Designing an antibody Fv against formate dehydrogenase

The target, formate dehydrogenase from Gammaproteobacteria: MKVSESSVEHLVKMANQIVANVPAITPEARIENAAAHMKRFWTPVMTAKLKEHASHGAGELSPEAVRAVGLV

The starting Fv, numbered sequentially along each chain: VH: EVQLQQSGAELVKPGASVKLSCKASGYNSIFQIIHWVKQRPGRGLEWIGRIFLDDGYVKYNEKFKSKATLTVDKPSSTAYMQLSSLTSEDSAVYYCAREVVILGESSYYWGQGTTLTVSS VL: QAVVTQESALTTSPGETVTLTCRSSTGAVTTSNYANWVQEKPDHLFTGLIGGTSNRTPGVPARFSGSLIGNKAALTITGAQTEDEAIYFCALYINDLEVFGGGTKLTVL

Co-folded model of the target and the binder:
């Protein structure tokens, strides 16, 4: 079975890595670019899982990643 | 090492269907995408669609939505494209391209192409 | 319907720096268009060079770089070599689709 089904932990790690690595000049642009990245490269099932996780107090997500997830 | 191996050349008659394959091997990261591309002589490249290897989610170019069907067999890491109701306009070289996203970076690896000839 | 436009042909010489561009009919190219560049050599040999605007695919020579310049995506070859003679395609992500340009034939003399 594929990794994305088995672990929201992997989605959290990836979201944090995406925010840390997307090119941007400002924090706001970085958050927007991270959200755009997830919209392009993640399936609807993946984004729904991470949004549900974030709604339960997503302590492992960085503050910028939480904001990016909110825009997905 | 990332590699893509496409199935061999096909010679088919108009009206038939064909199923082309694209086997991905080597590095197997989460969230791999296989793109399919059509090339006819002098006509550049046309994007047919993409399929996500993890869950089989597909996005098609509208032009190809009734012509192509993309599927994946995850255990073998093999993507397939079925082309239906073939005409001479479907004669082309078809490529798969693997997009691998690692640490926010995107890398592309192209297969060798499959030549399809539709001849009456 | 989005159209992606590239120079049809460019000529350079060994050792020179050449820049290929990729323009979108829908507006300025940004990092959200995920420009990617692929090289086609004789016998349909396709090699991915750049993804996500500027990310060099592992194994691609350092002389290839990707960037955004003047509302376009750009592929720059710094110190062109004779083996760089090829056709170069860009593709842009526009409205959830990938759109290829027409390709630039680069001649190195």
């Amino acid at each position: 079975m594929k990794v994305s089904e088995s672990s929201v932990e992997h989605l959290v790690k990836m979201a944090n890595q995406i925010v840390a690595n997307v090119p941007a000049i400002t924090p706001e642009a970085r958050i927007e670019n991270a959200a755009a990245h997830m919209k392009r490269f993640w399936t609807p099932v993946m984004t729904a899982k991470l949004k549900e996780h974030a709604s339960h107090g997503a302590g492992e997500l960085s503050p910028e990643a939480v904001r990016a997830v909110g825009l997905v | 090492e990332v590699q893509l191996q496409q199935s061999g050349a096909e010679l088919v008659k108009p009206g038939a269907s064909v199923k082309l394959s694209c086997k991905a091997s080597g590095y197997n990261s989460i969230f791999q995408i296989i793109h399919w591309v059509k090339q006819r002589p002098g006509r550049g490249l046309e994007w047919i669609g993409r399929i996500f290897l993890d869950d089989g989610y597909v996005k098609y170019n509208e032009k190809f939505k009734s012509k192509a069907t993309l599927t994946v067999d995850k255990p073998s890491s093999t993507a397939y494209m079925q082309l239906s109701s073939l005409t001479s306009e479907d004669s082309a070289v078809y490529y798969c391209a693997r997009e691998v996203v690692i640490l926010g970076e995107s890398s592309y690896y192209w297969g060798q192409g499959t030549t399809l000839t539709v001849s009456s | 319907q989005a159209v992606v436009t590239q120079e049809s042909a460019l000529t350079t010489s060994p050792g020179e720096t050449v820049t290929l561009t990729c323009r979108s009919s829908t507006g300025a190219v940004t990092t959200s268009n995920y420009a990617n560049w692929v090289q086609e050599k004789p016998d349909h040999l396709f090699t991915g060079l750049i993804g996500g605007t500027s990310n060099r695919t592992p194994g691609v020579p350092a002389r290839f770089s990707g960037s955004l310049i003047g509302n376009k995506a750009a592929l720059t070859i710094t110190g062109a070599q004779t083996e760089d003679e090829a056709i170069y395609f860009c593709a842009l992500y526009i409205n959830d689709l990938e759109v290829f340009g027409g390709g630039t034939k680069l001649t190195v003399l």

Every structure and binding effect described here is a computed prediction, and none has been measured.

Does VH I30F/VL T31E compromise recognition of the target? Yes, recognition is predicted to suffer. In the starting design, our baseline, VH I30 rests against target V3 and H10, while VL T31 grazes target N33. The mutant cannot be placed reliably on the target, so we cannot tell whether the added bulk or the added charge matters.

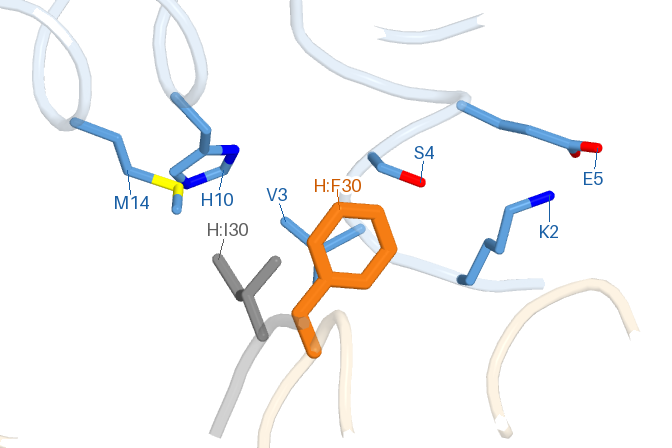
VH I30F overlaid on the baseline pose near target V3, H10 and M14, with the old side chain gray, the new one orange and target residues blue. Dashes in these pictures mark polar contacts in a single prediction; only those that persist from model to model count as bonds in the text.

True or false: with VH I30L, the Fv no longer binds as well as the baseline. True, it is predicted to bind less well. Leucine matches isoleucine in size and hydrophobicity, differing only in where it branches. Yet this mutant also lacks a dependable pose, leaving no contacts to explain the loss.

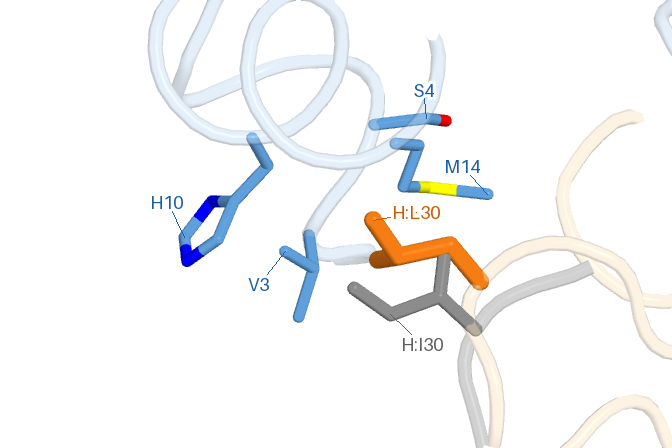
VH I30L overlaid on the baseline pose near target V3, H10 and M14.

Is VH F52H/VL S32T likely to strengthen binding? Yes, likely. VH F52 lies against target F41 and T43; the smaller, more polar histidine keeps only T43, whose hydroxyl may suit it. VL S32 merely brushes target N33 and A36, whereas threonine, with its extra methyl group, settles against A36. Either mutation could be responsible, and both enter the baseline.

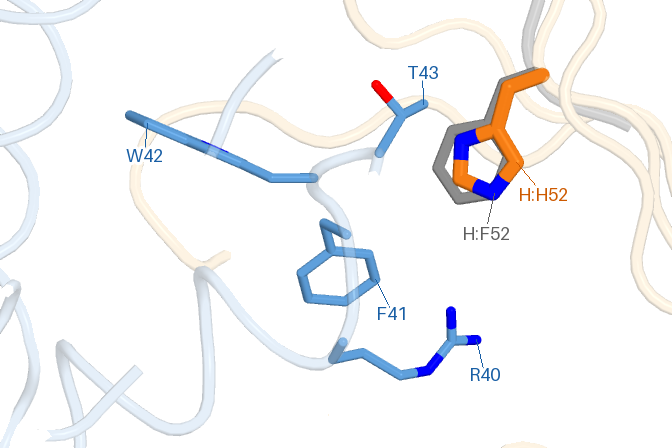
VH F52H with target F41 and T43.

Does VH F31I weaken binding? No, it is predicted to strengthen it. In CDR-H1, the phenylalanine touches target M14, W42 and M46, while isoleucine touches M14 and F41. Both side chains are hydrophobic, as this patch is, but the more compact one may fit it more comfortably. The mutation is carried forward.

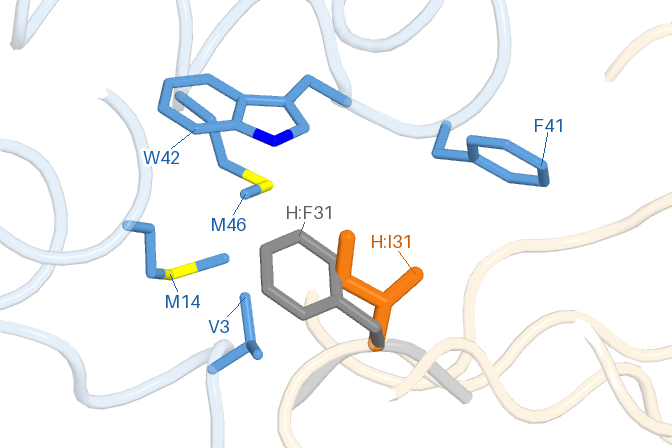
VH F31I among target M14, F41, W42 and M46.

Does VH Y57M/VL Y93H compromise recognition? Yes, severely, according to the prediction. VH Y57 lies against target T43 and P44, and VL Y93 against target R40. Tyrosine rings offer broad faces to proline and arginine, so losing both could be costly, but the mutant's pose is too uncertain to show what happens at either site.

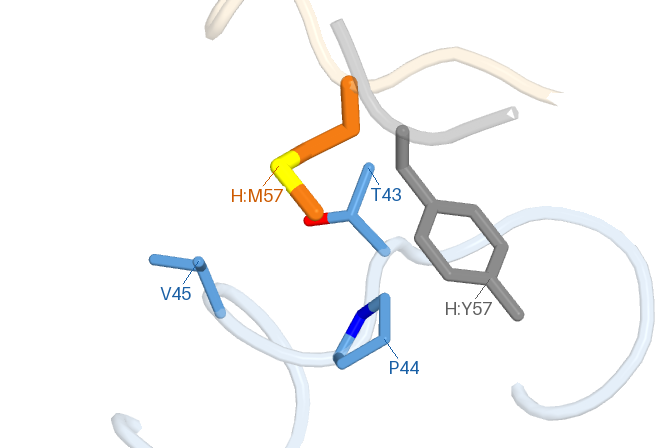
VH Y57M near target T43, P44 and V45.

True or false: VH Y57A/V101Y leaves the Fv binding less well than the baseline. True, its predicted binding is far weaker. Alanine at VH 57 keeps target T43 but loses P44. In CDR-H3, tyrosine at VH 101 retains valine's contact with target F41 and reaches H37, while VH R50 gains a hydrogen bond to the backbone of target R40. These additions may fail to offset the lost ring, or the new tyrosine may be too bulky.

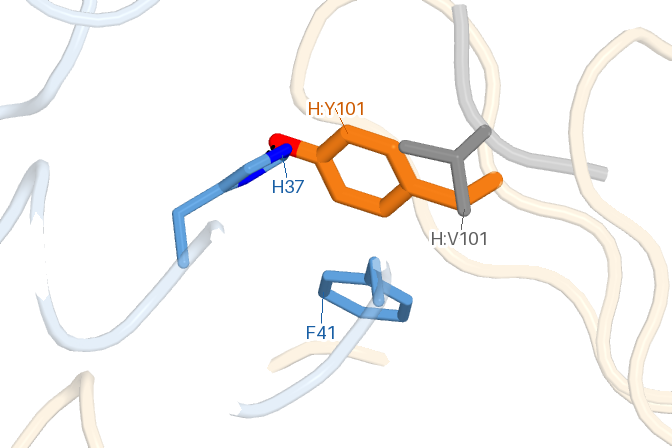
VH V101Y with target H37 and F41.

Is VL Y93V likely to strengthen binding? No, it probably weakens it. Valine in CDR-L3 still touches target R40, and the hydrogen bond from VH R50 to that residue's backbone appears again. The contacts alone do not explain the loss, but valine presumably covers arginine's long side chain and flat, charged tip less well than tyrosine does.

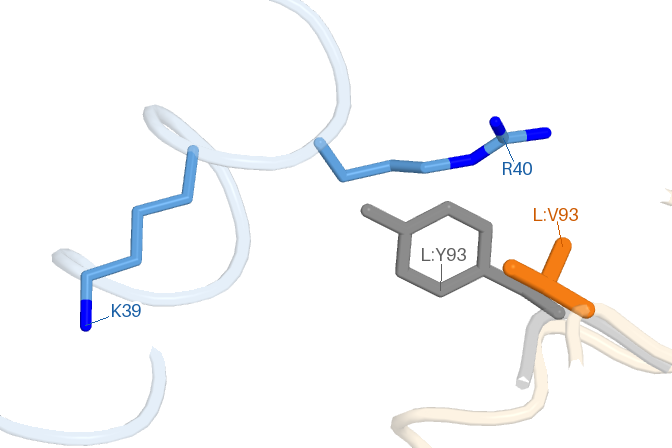
VL Y93V beside target K39 and R40.

Does VH Y57S/V101T weaken binding? No, predicted binding looks unaffected, and the baseline stays. Serine keeps target T43 and loses P44, just as alanine did. Threonine, shaped much like valine, stays on target F41, and VL T32 picks up target N33. The ring at VH 57 is therefore dispensable in this pairing, which points toward V101Y as the earlier liability, although serine and alanine need not behave alike.

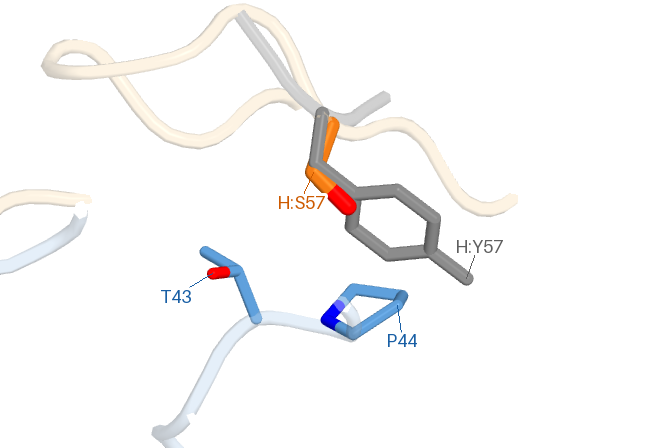
VH Y57S with target T43 and P44.

Does VH I30T compromise recognition? No, recognition is expected to hold steady. Isoleucine in the current baseline touches target H10, and threonine touches M14 instead. Trading one contact for another with a smaller, more polar residue seems to break even, so isoleucine remains.

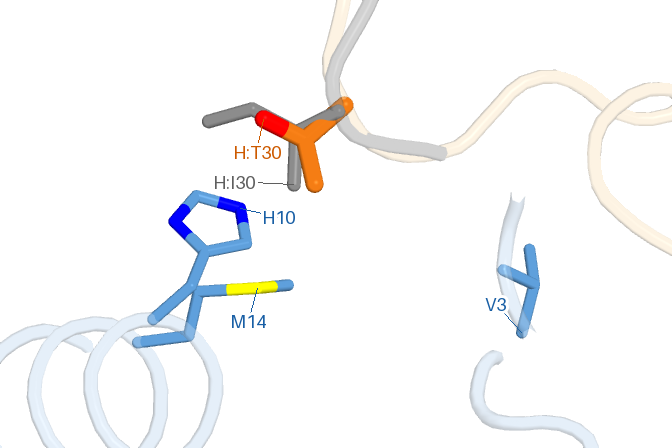
VH I30T near target V3, H10 and M14.

True or false: with VH D55Q/VL Y93H, the Fv falls short of the baseline. True, it is predicted to bind much less well. Glutamine at VH 55 preserves aspartate's hydrogen bond and packing with target T43 and extends to M46. Histidine at VL 93 stays against target R40 and adds a hydrogen bond to it. These richer contacts do not explain the drop. Both mutants carrying VL Y93H fare very poorly, which casts suspicion on it without isolating it.

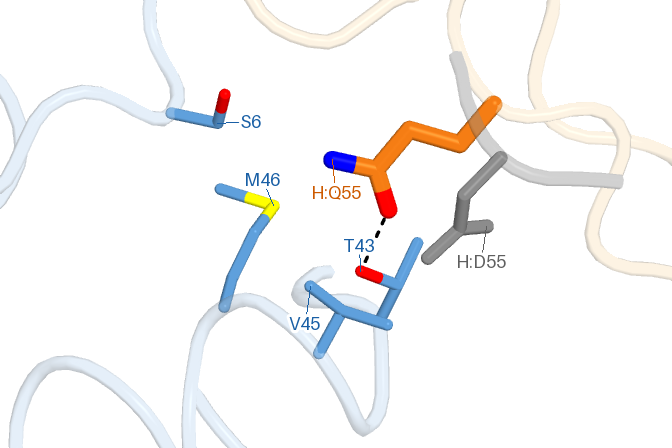
VH D55Q with target T43, V45 and M46.

Is VH I30F on its own likely to strengthen binding? No, it is probably neutral, and it is not kept. The ring maintains isoleucine's contact with target H10 and adds M14, so there appears to be room for it. The loss in our first mutant may have come from VL T31E, though the baseline has also changed since then.

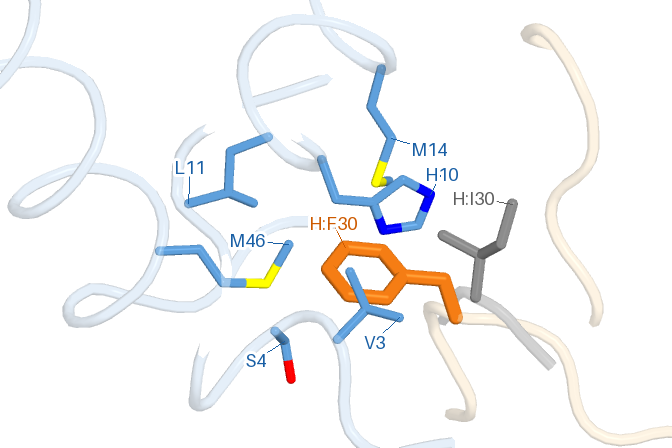
VH I30F near target H10, L11 and M14.

Does VH S29A weaken binding? No, the prediction is essentially unchanged, and so is the baseline. Serine only skims target M1 and V3, and alanine skims M1. At this edge of the interface, the hydroxyl seems to contribute little.

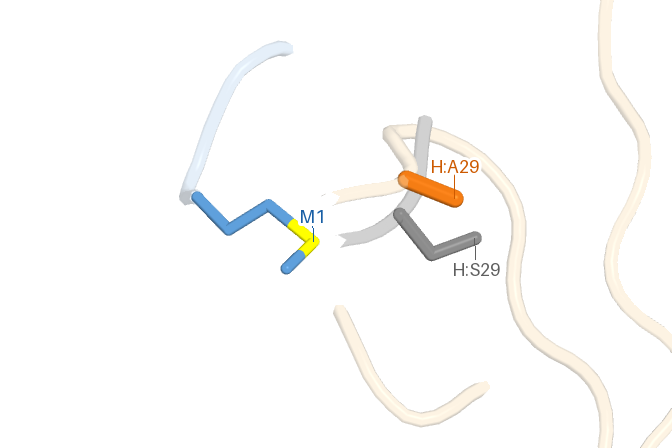
VH S29A beside target M1.

Does VH D55N/Y108F compromise recognition? Yes, recognition is predicted to decline. Asparagine at VH 55 still hydrogen-bonds to target T43, but gives up aspartate's packing there and its negative charge. At VH 108, removing the hydroxyl ends a faint contact with target R40. Either mutation could account for the decline.

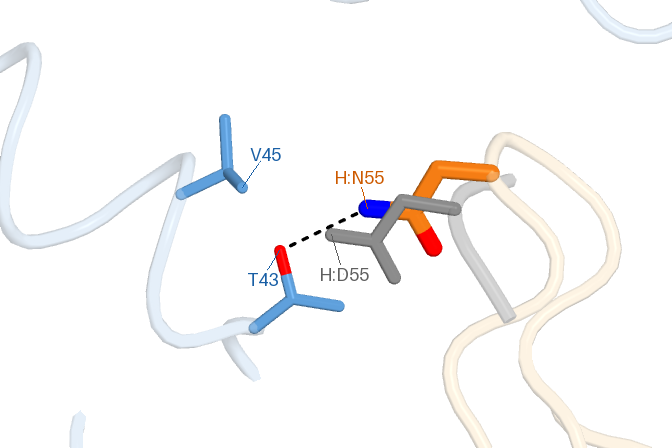
VH D55N with target T43 and V45.

True or false: with VH I30T/I31F, the Fv no longer matches the baseline. True, weaker binding is expected. VH 30 loses target H10 and finds no lasting replacement. The restored phenylalanine at VH 31 keeps isoleucine's partners, target M14 and F41, and adds W42 and M46. Since I30T alone is neutral and F31I alone helps, the ring is the likelier cause, even though it touches more of the target.

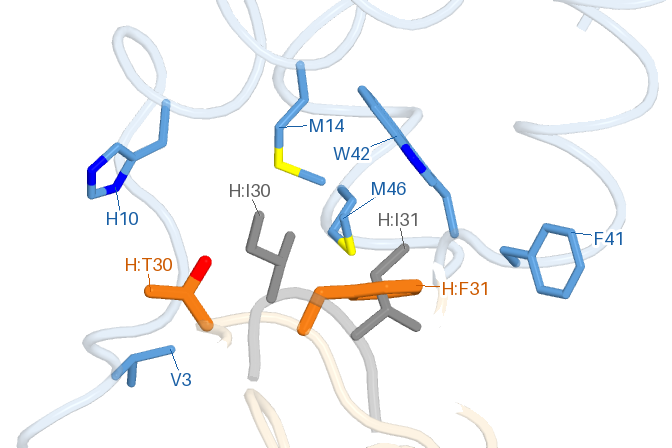
VH I30T/I31F near target H10, M14, F41, W42 and M46.

Is VH G104L likely to strengthen binding? Yes, likely. Glycine in CDR-H3 has no side chain and hardly reaches target H37, whereas leucine nestles against I18, N21, V22 and H37. Covering this partly hydrophobic surface plausibly drives the gain. Elsewhere, the VH L103 backbone forms a hydrogen bond to target H37, VH R50 meets target R40 and VL T31 meets target P23, while VH I31 lets go of target M14. This mutant becomes the baseline.

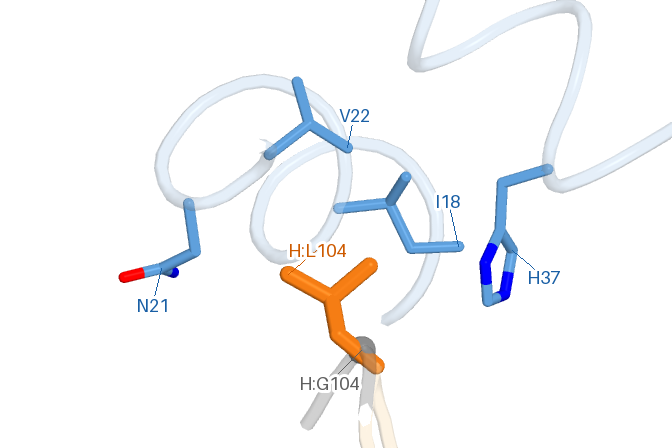
VH G104L among target I18, N21, V22 and H37.

Does VH I33Y/V58T weaken binding? No, modelled binding stays about level, and neither mutation is adopted. VH I33 only grazes target R40 and F41, while tyrosine leans on F41 and hydrogen-bonds to its backbone. VH 58 makes no lasting target contact as either residue. The new bond may simply replace one with water, yielding little net benefit.

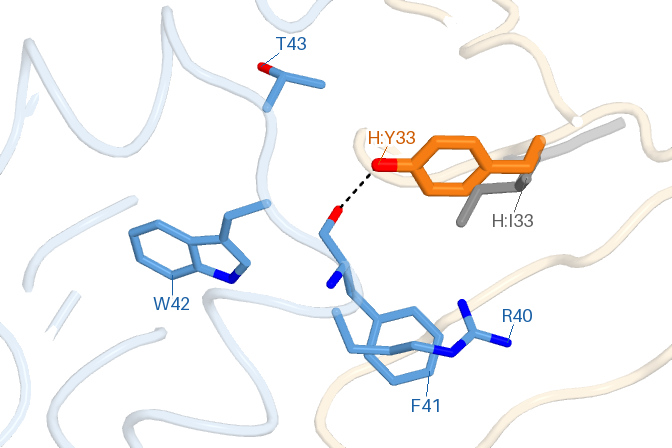
VH I33Y near target R40 and F41.

The best design overall carries VH F31I/F52H/G104L and VL S32T, and it is predicted to bind far better than the starting Fv, with a confidently modelled interface.

Its sequence: VH: EVQLQQSGAELVKPGASVKLSCKASGYNSIIQIIHWVKQRPGRGLEWIGRIHLDDGYVKYNEKFKSKATLTVDKPSSTAYMQLSSLTSEDSAVYYCAREVVILLESSYYWGQGTTLTVSS VL: QAVVTQESALTTSPGETVTLTCRSSTGAVTTTNYANWVQEKPDHLFTGLIGGTSNRTPGVPARFSGSLIGNKAALTITGAQTEDEAIYFCALYINDLEVFGGGTKLTVL

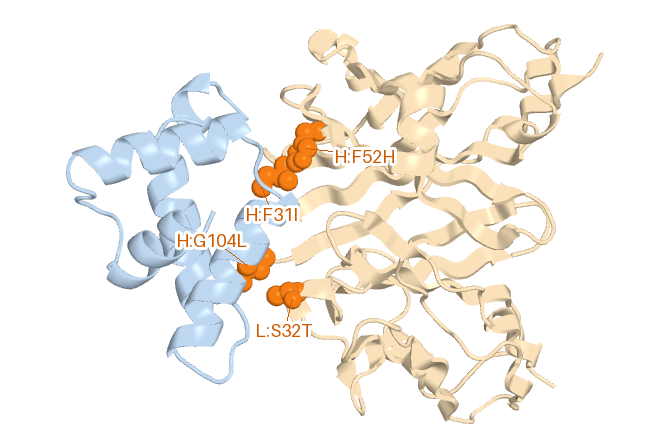
The final complex, with the target pale blue, the Fv pale orange and the side chains that differ from the start as orange spheres.

What does this target want from a binder? The predictions favor surrounding target R40 with acidic and aromatic side chains: VH E99 and VL E98 form salt bridges to it, while VL Y34 and Y93 lie against it. VL Y34 also hydrogen-bonds to the target H37 backbone. Of these four, only VL 93 was varied, and every mutant lacking its tyrosine fares worse.

On the hydrophobic surfaces, the predictions favor leucine at VH 104 against target I18 and V22, and compact side chains around target F41, namely isoleucine at VH 31 and a valine-sized residue at VH 101. Near target T43, they support keeping aspartate at VH 55, and they favor histidine at VH 52 together with VL T32 on target A36. VH 29, 30, 33 and 57 accept some substitutions without a predicted gain.

The predictions argue against phenylalanine at VH 31, leucine at VH 30 and valine at VL 93. On evidence from paired mutations only, they also discourage histidine at VL 93, tyrosine at VH 101, amides at VH 55 and glutamate at VL 31. Above all, they caution against choosing a side chain merely because it touches more of the target.